Biochemist: The target is an HTH Mu-type domain-containing protein from Pseudomonadota, and the binder is an antibody Fv.

Target sequence: MPAPVREALAQRELTAAYESRPDYQRNDYLGWIAAAKLEVTRAKRLAQMLDELARGDVYMNMIWRRRVPVR

Starting design: VH: QVQLQESGPGLVKPSQTLSLTCSFSGFSSYQPLLGVGWIRQPSGKGLEWLAHIDEDDEKSYNPSLKSRLTISKDTSKNQVSLKITSVTAADTAVYFCAHYIGPRNLFEYWGQGTLVTVSS VL: DIQMTQSTSSLSASVGDRVTITCRASQSISNYLNWYQQKPGKAVKLLIYYASYLLSGVPSRFSGSGSGTDYTLTISSLQQEDFATYFCQQGYSLPLTFGQGTKLEIK

The predicted pose of the binder on its target:
């Protein structure tokens, strides 16, 4: 995890919220932020991850609920 | 509420440029636009991804249409456009725009589609 | 390019039936598999992303499963409003590709 992302999570007290997300969401957020070519874009993507973590029910602008898969 | 709507010419002659516009609304600081993609469906056939553009105008194109495609975004008008040059009858289809979400390469909200016919 | 194959193009079923629609990728796509519903005269609707996660507002009778190259969409008790065409789509690599669709019809 890049230091700016780790520091931003800590500052917003969202580290536990991030770590509670499924592996695919955590990987997607980090890859998405890192893939930005412009620093302005990277900052926007970081801010969006933090806002979605703070809401708890959103992933990449989609309504998401923590569920146990049903067989 | 997020909404997308396509507009297009309906009828285009072969060799001309097809221009499509996607108008979107309902995005805000609480629900920001991530990206817009274009998908088409020829009559009685499946769906074909054409292009997508993200919030910073980074673009991806289907290589099967080579360099005939141009996608662009005008955030001041809440619009995304797609141009297809040198059209043929094979470009006759219903054209959809959709909210593109990059990490999973998926299309969340779709417009109703607009029919474009390429005919002499 | 990754080809997506839905082996059944048309499927007839009755209300109340359990229906399974299959999709196979030409290579492993690591659960980057999305399911869509298309009805005439209506916007295409995303149902399931990442193979098994239902979008909010999608009825719980819909479920997705699978891994690697083989994926399924299941409707546990078919309702009248579920008659539609269903598409799978891989999000693993560009170009993004769709299955040819499975049309679900009333028996």
């Amino acid at each position: 995890m890049p230091a700016p992302v780790r520091e931003a999570l800590a500052q917003r007290e969202l580290t536990a919220a991030y770590e509670s997300r499924p592996d695919y969401q955590r990987n997607d957020y980090l890859g998405w932020i890192a893939a930005a070519k412009l620093e302005v874009t990277r900052a926007k993507r970081l801010a969006q991850m933090l806002d979605e973590l703070a809401r708890g029910d959103v992933y990449m602008n989609m309504i998401w609920r923590r569920r146990v898969p049903v067989r | 509420q997020v909404q997308l709507q396509e507009s297009g010419p309906g009828l285009v002659k072969p060799s001309q440029t097809l221009s499509l516009t996607c108008s979107f609304s309902g995005f805000s600081s609480y629900q920001p636009l991530l990206g817009v993609g274009w998908i088409r469906q020829p009559s009685g056939k499946g769906l074909e991804w054409l292009a997508h553009i993200d919030e910073d105008d980074e673009k991806s194109y289907n290589p099967s249409l080579k360099s005939r495609l141009t996608i662009s975004k005008d955030t001041s008008k809440n619009q995304v456009s797609l141009k297809i040059t040198s059209v043929t009858a094979a470009d006759t289809a219903v054209y959809f725009c959709a909210h593109y979400i990059g990490p999973r390469n998926l299309f969340e909200y779709w417009g109703q589609g607009t029919l474009v016919t390429v005919s002499s | 390019d990754i080809q997506m194959t839905q082996s059944t193009s048309s499927l007839s079923a009755s209300v109340g039936d359990r229906v399974t629609i299959t999709c196979r990728a030409s290579q492993s796509i690591s659960n980057y598999l999305n399911w869509y519903q298309q009805k005439p005269g209506k916007a295409v609707k995303l149902l399931i992303y990442y193979a098994s996660y239902l979008l909010s507002g999608v009825p719980s009778r819909f479920s997705g499963s699978g891994s690697g190259t083989d994926y399924t969409l299941t409707i546990s008790s078919l309702q009248q409003e579920d008659f539609a065409t269903y598409f799978c789509q891989q999000g693993y690599s560009l170009p993004l590709t769709f299955g040819q669709g499975t049309k679900l019809e009333i028996k």

How does the antibody sit?

Structural biologist: Every structure and outcome here is predicted, and none rests on a binding measurement. Numbering is sequential along each chain. I mark antibody residues heavy or light, and the rest are the target's.

Acidic residues in CDR-H2 face K37, K44 and R45. Heavy L34 and CDR-H3 cover a hydrophobic patch of W32, M60 and M62, while light-chain tyrosines gather around Y24.

Biochemist: What does heavy P32E do?

Structural biologist: The proline has a backbone hydrogen bond with N61. Predicted binding is essentially unchanged, so the starting design stays. The glutamate finds no lasting partner, but heavy Y30 now reaches Q48 and D51, which may compensate.

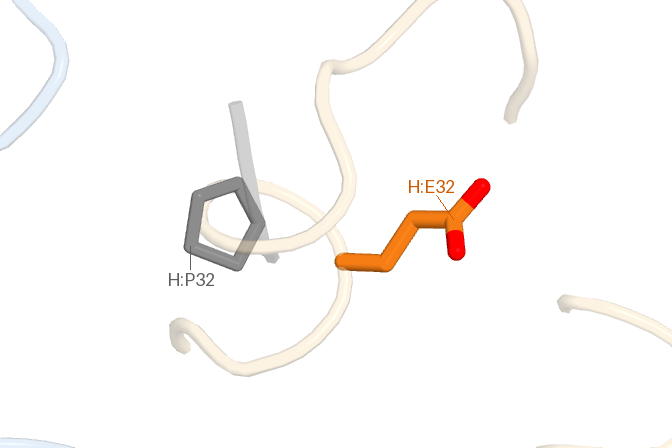
Heavy P32E, with the old binder laid onto the new pose: old side chain gray, new orange, and target residues blue when near enough to draw, as none are here. Here and below, any dashes link polar atoms that lie close in one sampled model; only those that persist from model to model count as bonds in the text.

Biochemist: And heavy Q31D + L34Q + E108G?

Structural biologist: Heavy Q31 grazes N61, heavy L34 rests on W32 and M60, and heavy E108 lies against M62. The design ranks about level and is not kept. The new glutamine hydrogen-bonds to Q48 and heavy Y30 meets N61, perhaps offsetting the lost packing.

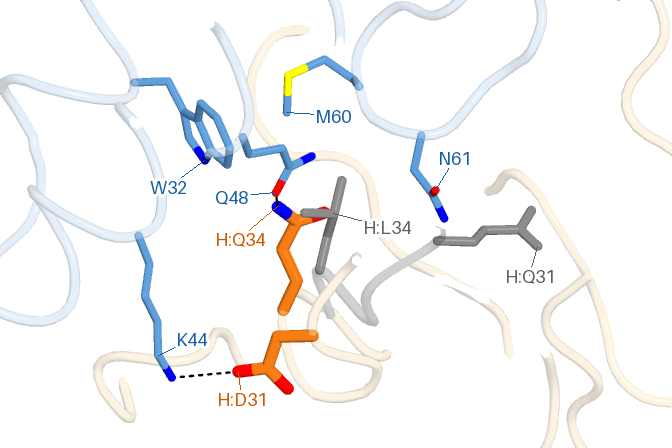
Heavy L34Q and Q31D, with target W32, Q48, M60 and N61.

Biochemist: What about heavy R104F + light Y32R?

Structural biologist: Heavy R104 forms a salt bridge with D28, lies against Y24 and hydrogen-bonds to its backbone. Light Y32 only brushes D28. This pair is predicted to bind far worse. No reliable pose emerges, so losing the salt bridge is only a plausible cause.

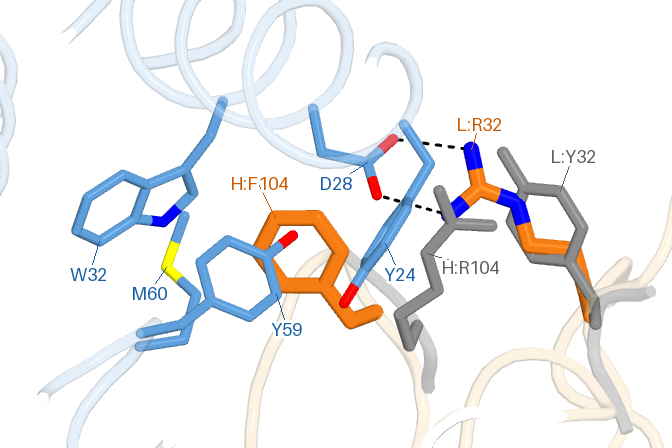
Heavy R104F + light Y32R, with target Y24, D28 and W32.

Biochemist: How does heavy L34R fare?

Structural biologist: It replaces the leucine on W32 and M60, and it ranks lower. The pose is too uncertain to read, but a charged side chain probably suits that hydrophobic surface poorly.

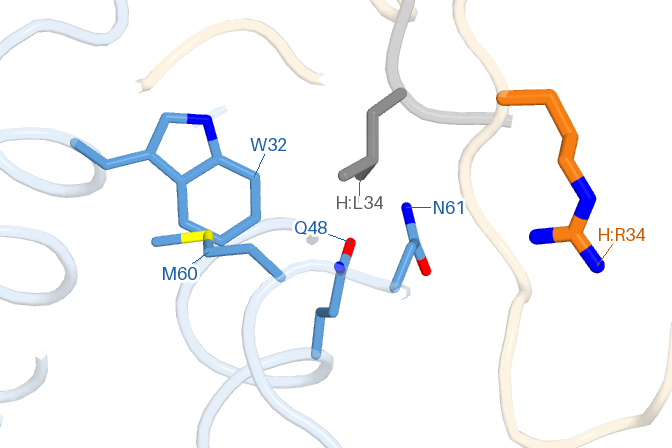
Heavy L34R, with target W32, Q48, M60 and N61.

Biochemist: And heavy R104N + heavy E108Q + light Y53L?

Structural biologist: The arginine contacts D28 and Y24, the glutamate M62, and the tyrosine Y24. The design underperforms in silico, with no dependable pose. Asparagine cannot form the salt bridge, though any of the substitutions could contribute.

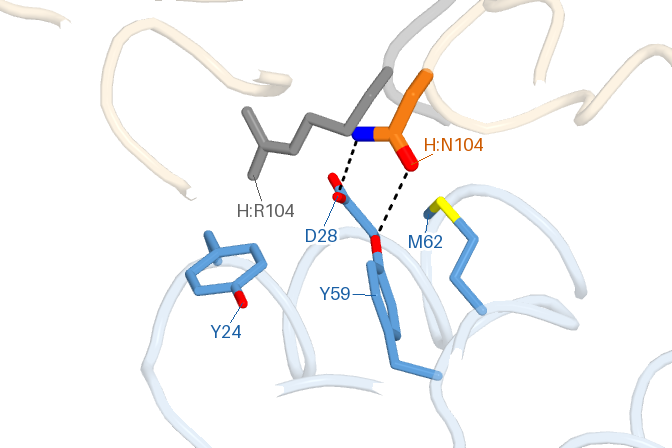
Heavy R104N, with target Y24, D28, Y59 and M62.

Biochemist: What happens with heavy R104M + light L55Q?

Structural biologist: Besides the arginine at D28 and Y24, this replaces a leucine that skims M62. Predicted binding is reduced. The methionine settles on Y59 and M62, and light Y49 loses Y24 and Y59. Light Y32 gains a hydrogen bond to D28, apparently too little to make up the losses.

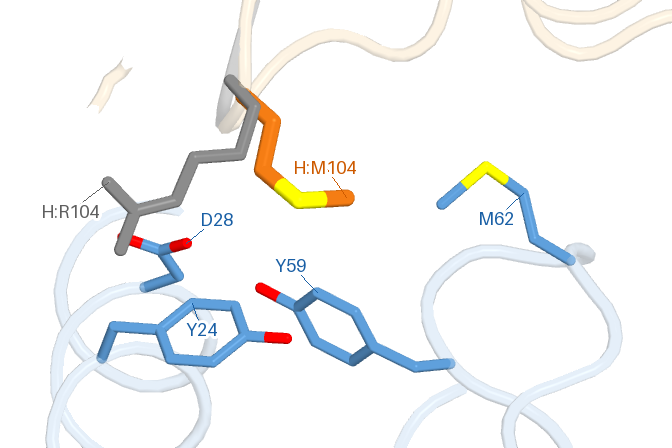
Heavy R104M, with target Y24, D28, Y59 and M62.

Biochemist: And heavy Y30F + G102P?

Structural biologist: Heavy Y30 hardly reaches R55, and heavy G102 has no consistent contact. The pair comes out far ahead in the prediction and becomes the best design so far. The proline lies against W32 and may also stiffen CDR-H3, while the phenylalanine only grazes R55 and N61. Neither is tried alone, so the credit belongs to the pair.

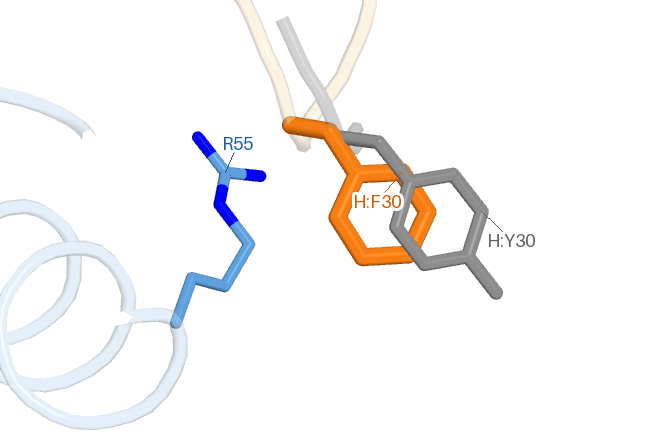
Heavy Y30F, with target R55.

Biochemist: On that background, what does heavy E108R + light Y49P do?

Structural biologist: Here heavy E108 just brushes N61 and M62, whereas light Y49, a framework residue, hydrogen-bonds to Y24 and nestles against Y24, Y59 and M62. The design ranks far lower. The arginine reaches M62, but the proline keeps none of the tyrosine's contacts, and CDR-H1 loses some too. Removing the aromatic ring is the likelier cause.

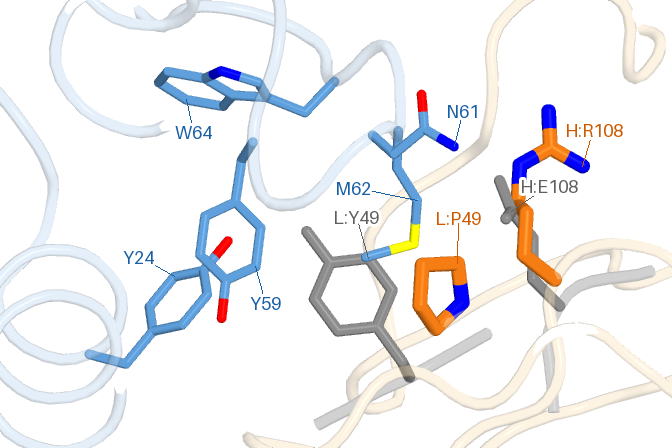
Light Y49P + heavy E108R, with target Y24, Y59, N61 and M62.

Biochemist: What about heavy E55R?

Structural biologist: The glutamate touches T41 and forms a salt bridge with R45. Predicted binding is greatly reduced. The arginine hydrogen-bonds to Q48 but sits close to the positive K44, so repulsion probably replaces attraction. Heavy D56 also loses its hold on K37.

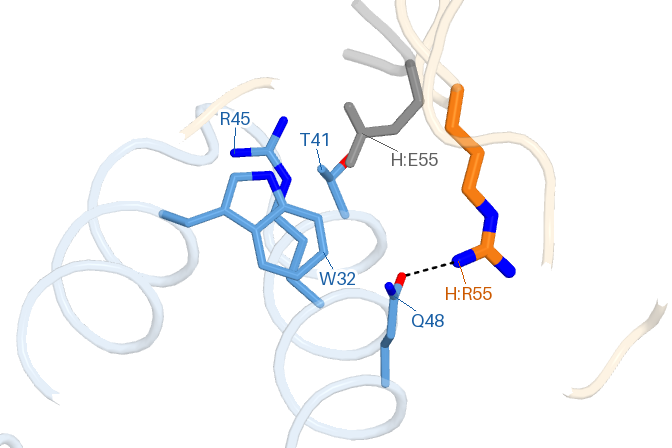
Heavy E55R, with target T41, R45 and Q48.

Biochemist: How does heavy Q31D + R104K fare?

Structural biologist: The glutamine rests on N61, while the arginine lies against Y24 and forms a salt bridge with D28. The design ranks far lower than the best design so far. The lysine keeps the positive charge but moves to Y59 without pairing with D28, and the aspartate only skims Q48. Heavy L33 gains W32 and Q48, but heavy L34 loses W32 and M60, and heavy P32 loses its hydrogen bond to N61. Arginine's reach and shape may matter as well as its charge, though the two substitutions cannot be separated here.

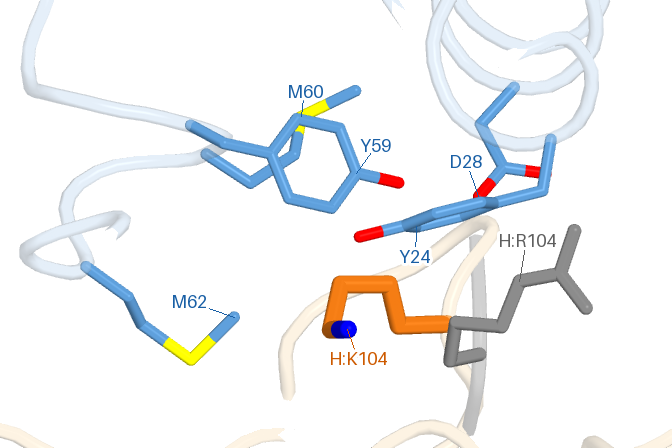
Heavy R104K, with target Y24, D28 and Y59.

Biochemist: And heavy I101F?

Structural biologist: The isoleucine sits on M60 and M62. Its replacement comes out far behind in the prediction. The ring keeps both methionines and adds Y59, but heavy L34 loses M60 and light L55 loses M62, suggesting that the extra bulk displaces its neighbours.

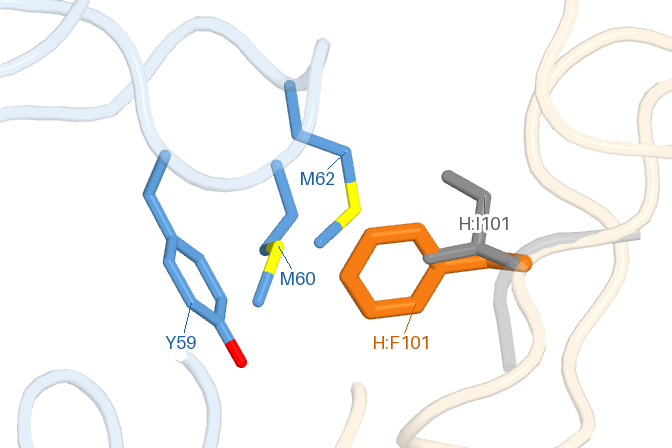
Heavy I101F, with target Y59, M60 and M62.

Biochemist: How about heavy L34Q + E108G on the best design so far?

Structural biologist: The leucine covers W32, M60 and N61, and the glutamate skims N61 and M62. The design is predicted to bind far worse. The glutamine keeps those partners, adds Q48 and hydrogen-bonds to N61, while the glycine makes no lasting contact, so the contacts hardly explain the drop. Both substitutions are tolerated alongside heavy Q31D in the starting design, so context seems to matter.

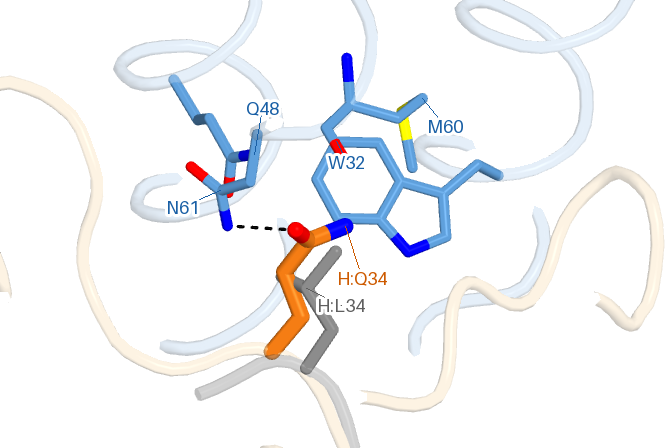
Heavy L34Q, with target W32, Q48, M60 and N61.

Biochemist: And heavy L34K + E58D?

Structural biologist: The same leucine goes, along with a glutamate resting on K37. This underperforms by a wide margin in silico. The aspartate gains a salt bridge with K37, but the lysine turns to Q48 and leaves the hydrophobic patch, probably the greater cost.

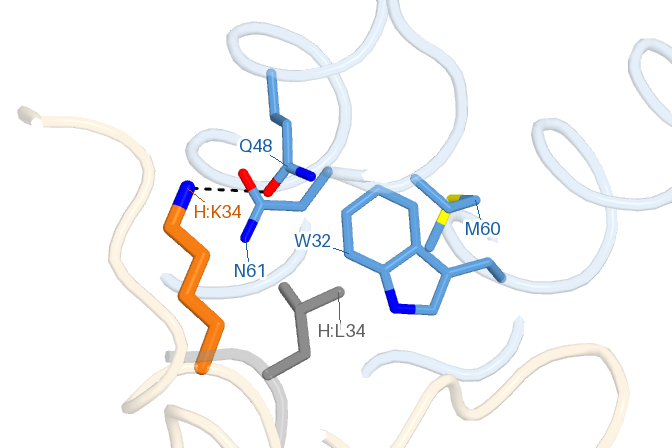
Heavy L34K, with target W32, Q48, M60 and N61.

Biochemist: What does heavy I101L + R104Y give?

Structural biologist: The old residues contact M60 and M62, and Y24 and D28, respectively. The pair ranks far lower, and its pose cannot be trusted. Tyrosine lacks the charge to pair with D28, and leucine's different branching may also matter.

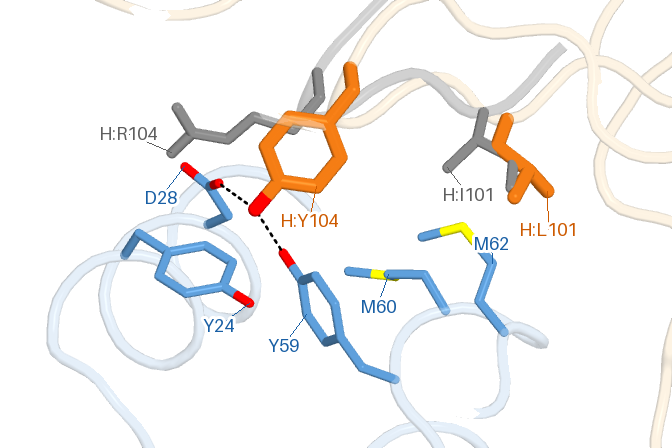
Heavy I101L + R104Y, with target Y24, D28, M60 and M62.

Biochemist: And heavy E55D?

Structural biologist: This shortens the glutamate that meets T41 and R45. Predicted binding is improved, making it the best design so far. The aspartate keeps the R45 salt bridge and gives up T41. No added contact explains the gain, but a shorter acid may lose less freedom on pairing.

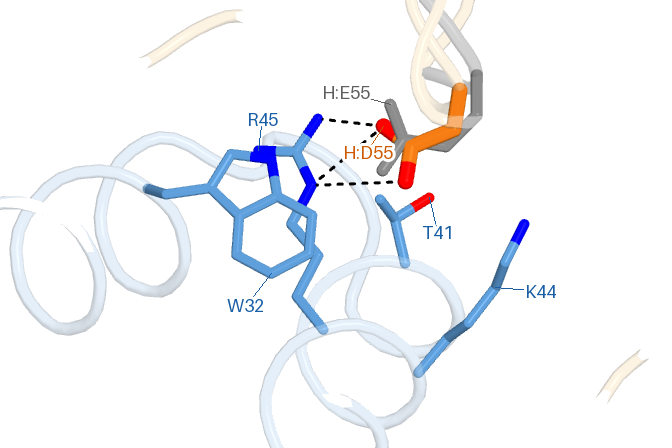
Heavy E55D, with target T41, K44 and R45.

Biochemist: What about heavy P32E + light L55I + light S56H?

Structural biologist: The proline touches Q48 and has a backbone hydrogen bond with N61, the leucine has no regular partner here, and the serine meets I63. The design ranks higher and is kept. The glutamate and histidine preserve those contacts, the isoleucine grazes M62, and heavy F30 gains V58 and I63. That packing may help, but no single substitution can be credited.

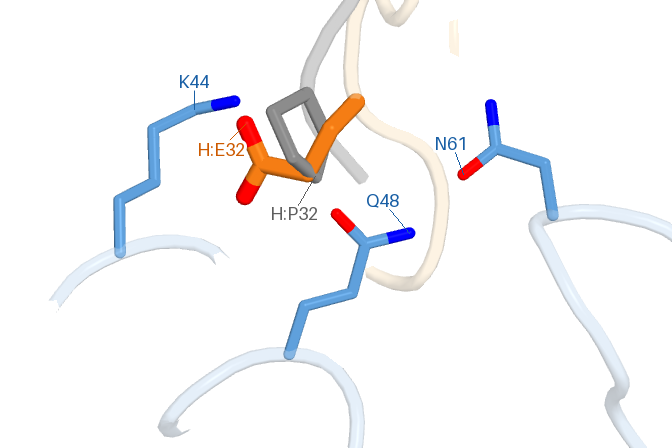
Heavy P32E, with target K44, Q48 and N61.

Biochemist: Which design is best overall?

Structural biologist: That one, carrying heavy Y30F + P32E + E55D + G102P and light L55I + S56H. It is predicted to bind far better than the start, with a confidently modelled interface.

Final sequence: VH: QVQLQESGPGLVKPSQTLSLTCSFSGFSSFQELLGVGWIRQPSGKGLEWLAHIDDDDEKSYNPSLKSRLTISKDTSKNQVSLKITSVTAADTAVYFCAHYIPPRNLFEYWGQGTLVTVSS VL: DIQMTQSTSSLSASVGDRVTITCRASQSISNYLNWYQQKPGKAVKLLIYYASYLIHGVPSRFSGSGSGTDYTLTISSLQQEDFATYFCQQGYSLPLTFGQGTKLEIK

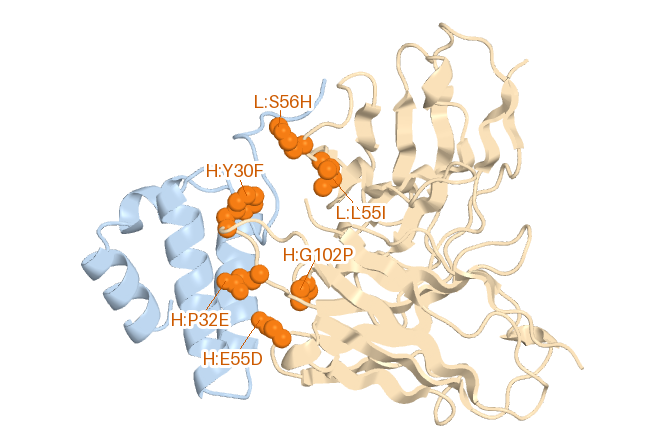
The whole final complex, target pale blue and binder pale orange, with side chains that differ from the start as orange spheres.

Biochemist: So what does this target want from a binder?

Structural biologist: The predictions favor acids at heavy 54, 55, 56 and 58, facing K37, K44 and R45, with aspartate preferred at heavy 55. Over W32, M60 and M62 they favor modestly sized nonpolar side chains: heavy L34, I101, P102, P103 and L106. They also favor arginine at heavy 104 for D28, and tyrosine at light 49 for Y24, Y59 and M62.

They disfavor positive charge at heavy 34 or 55 and a bulky ring at heavy 101. Every design replacing heavy R104, even with lysine, or light Y49 ranks lower, although each carries other substitutions too.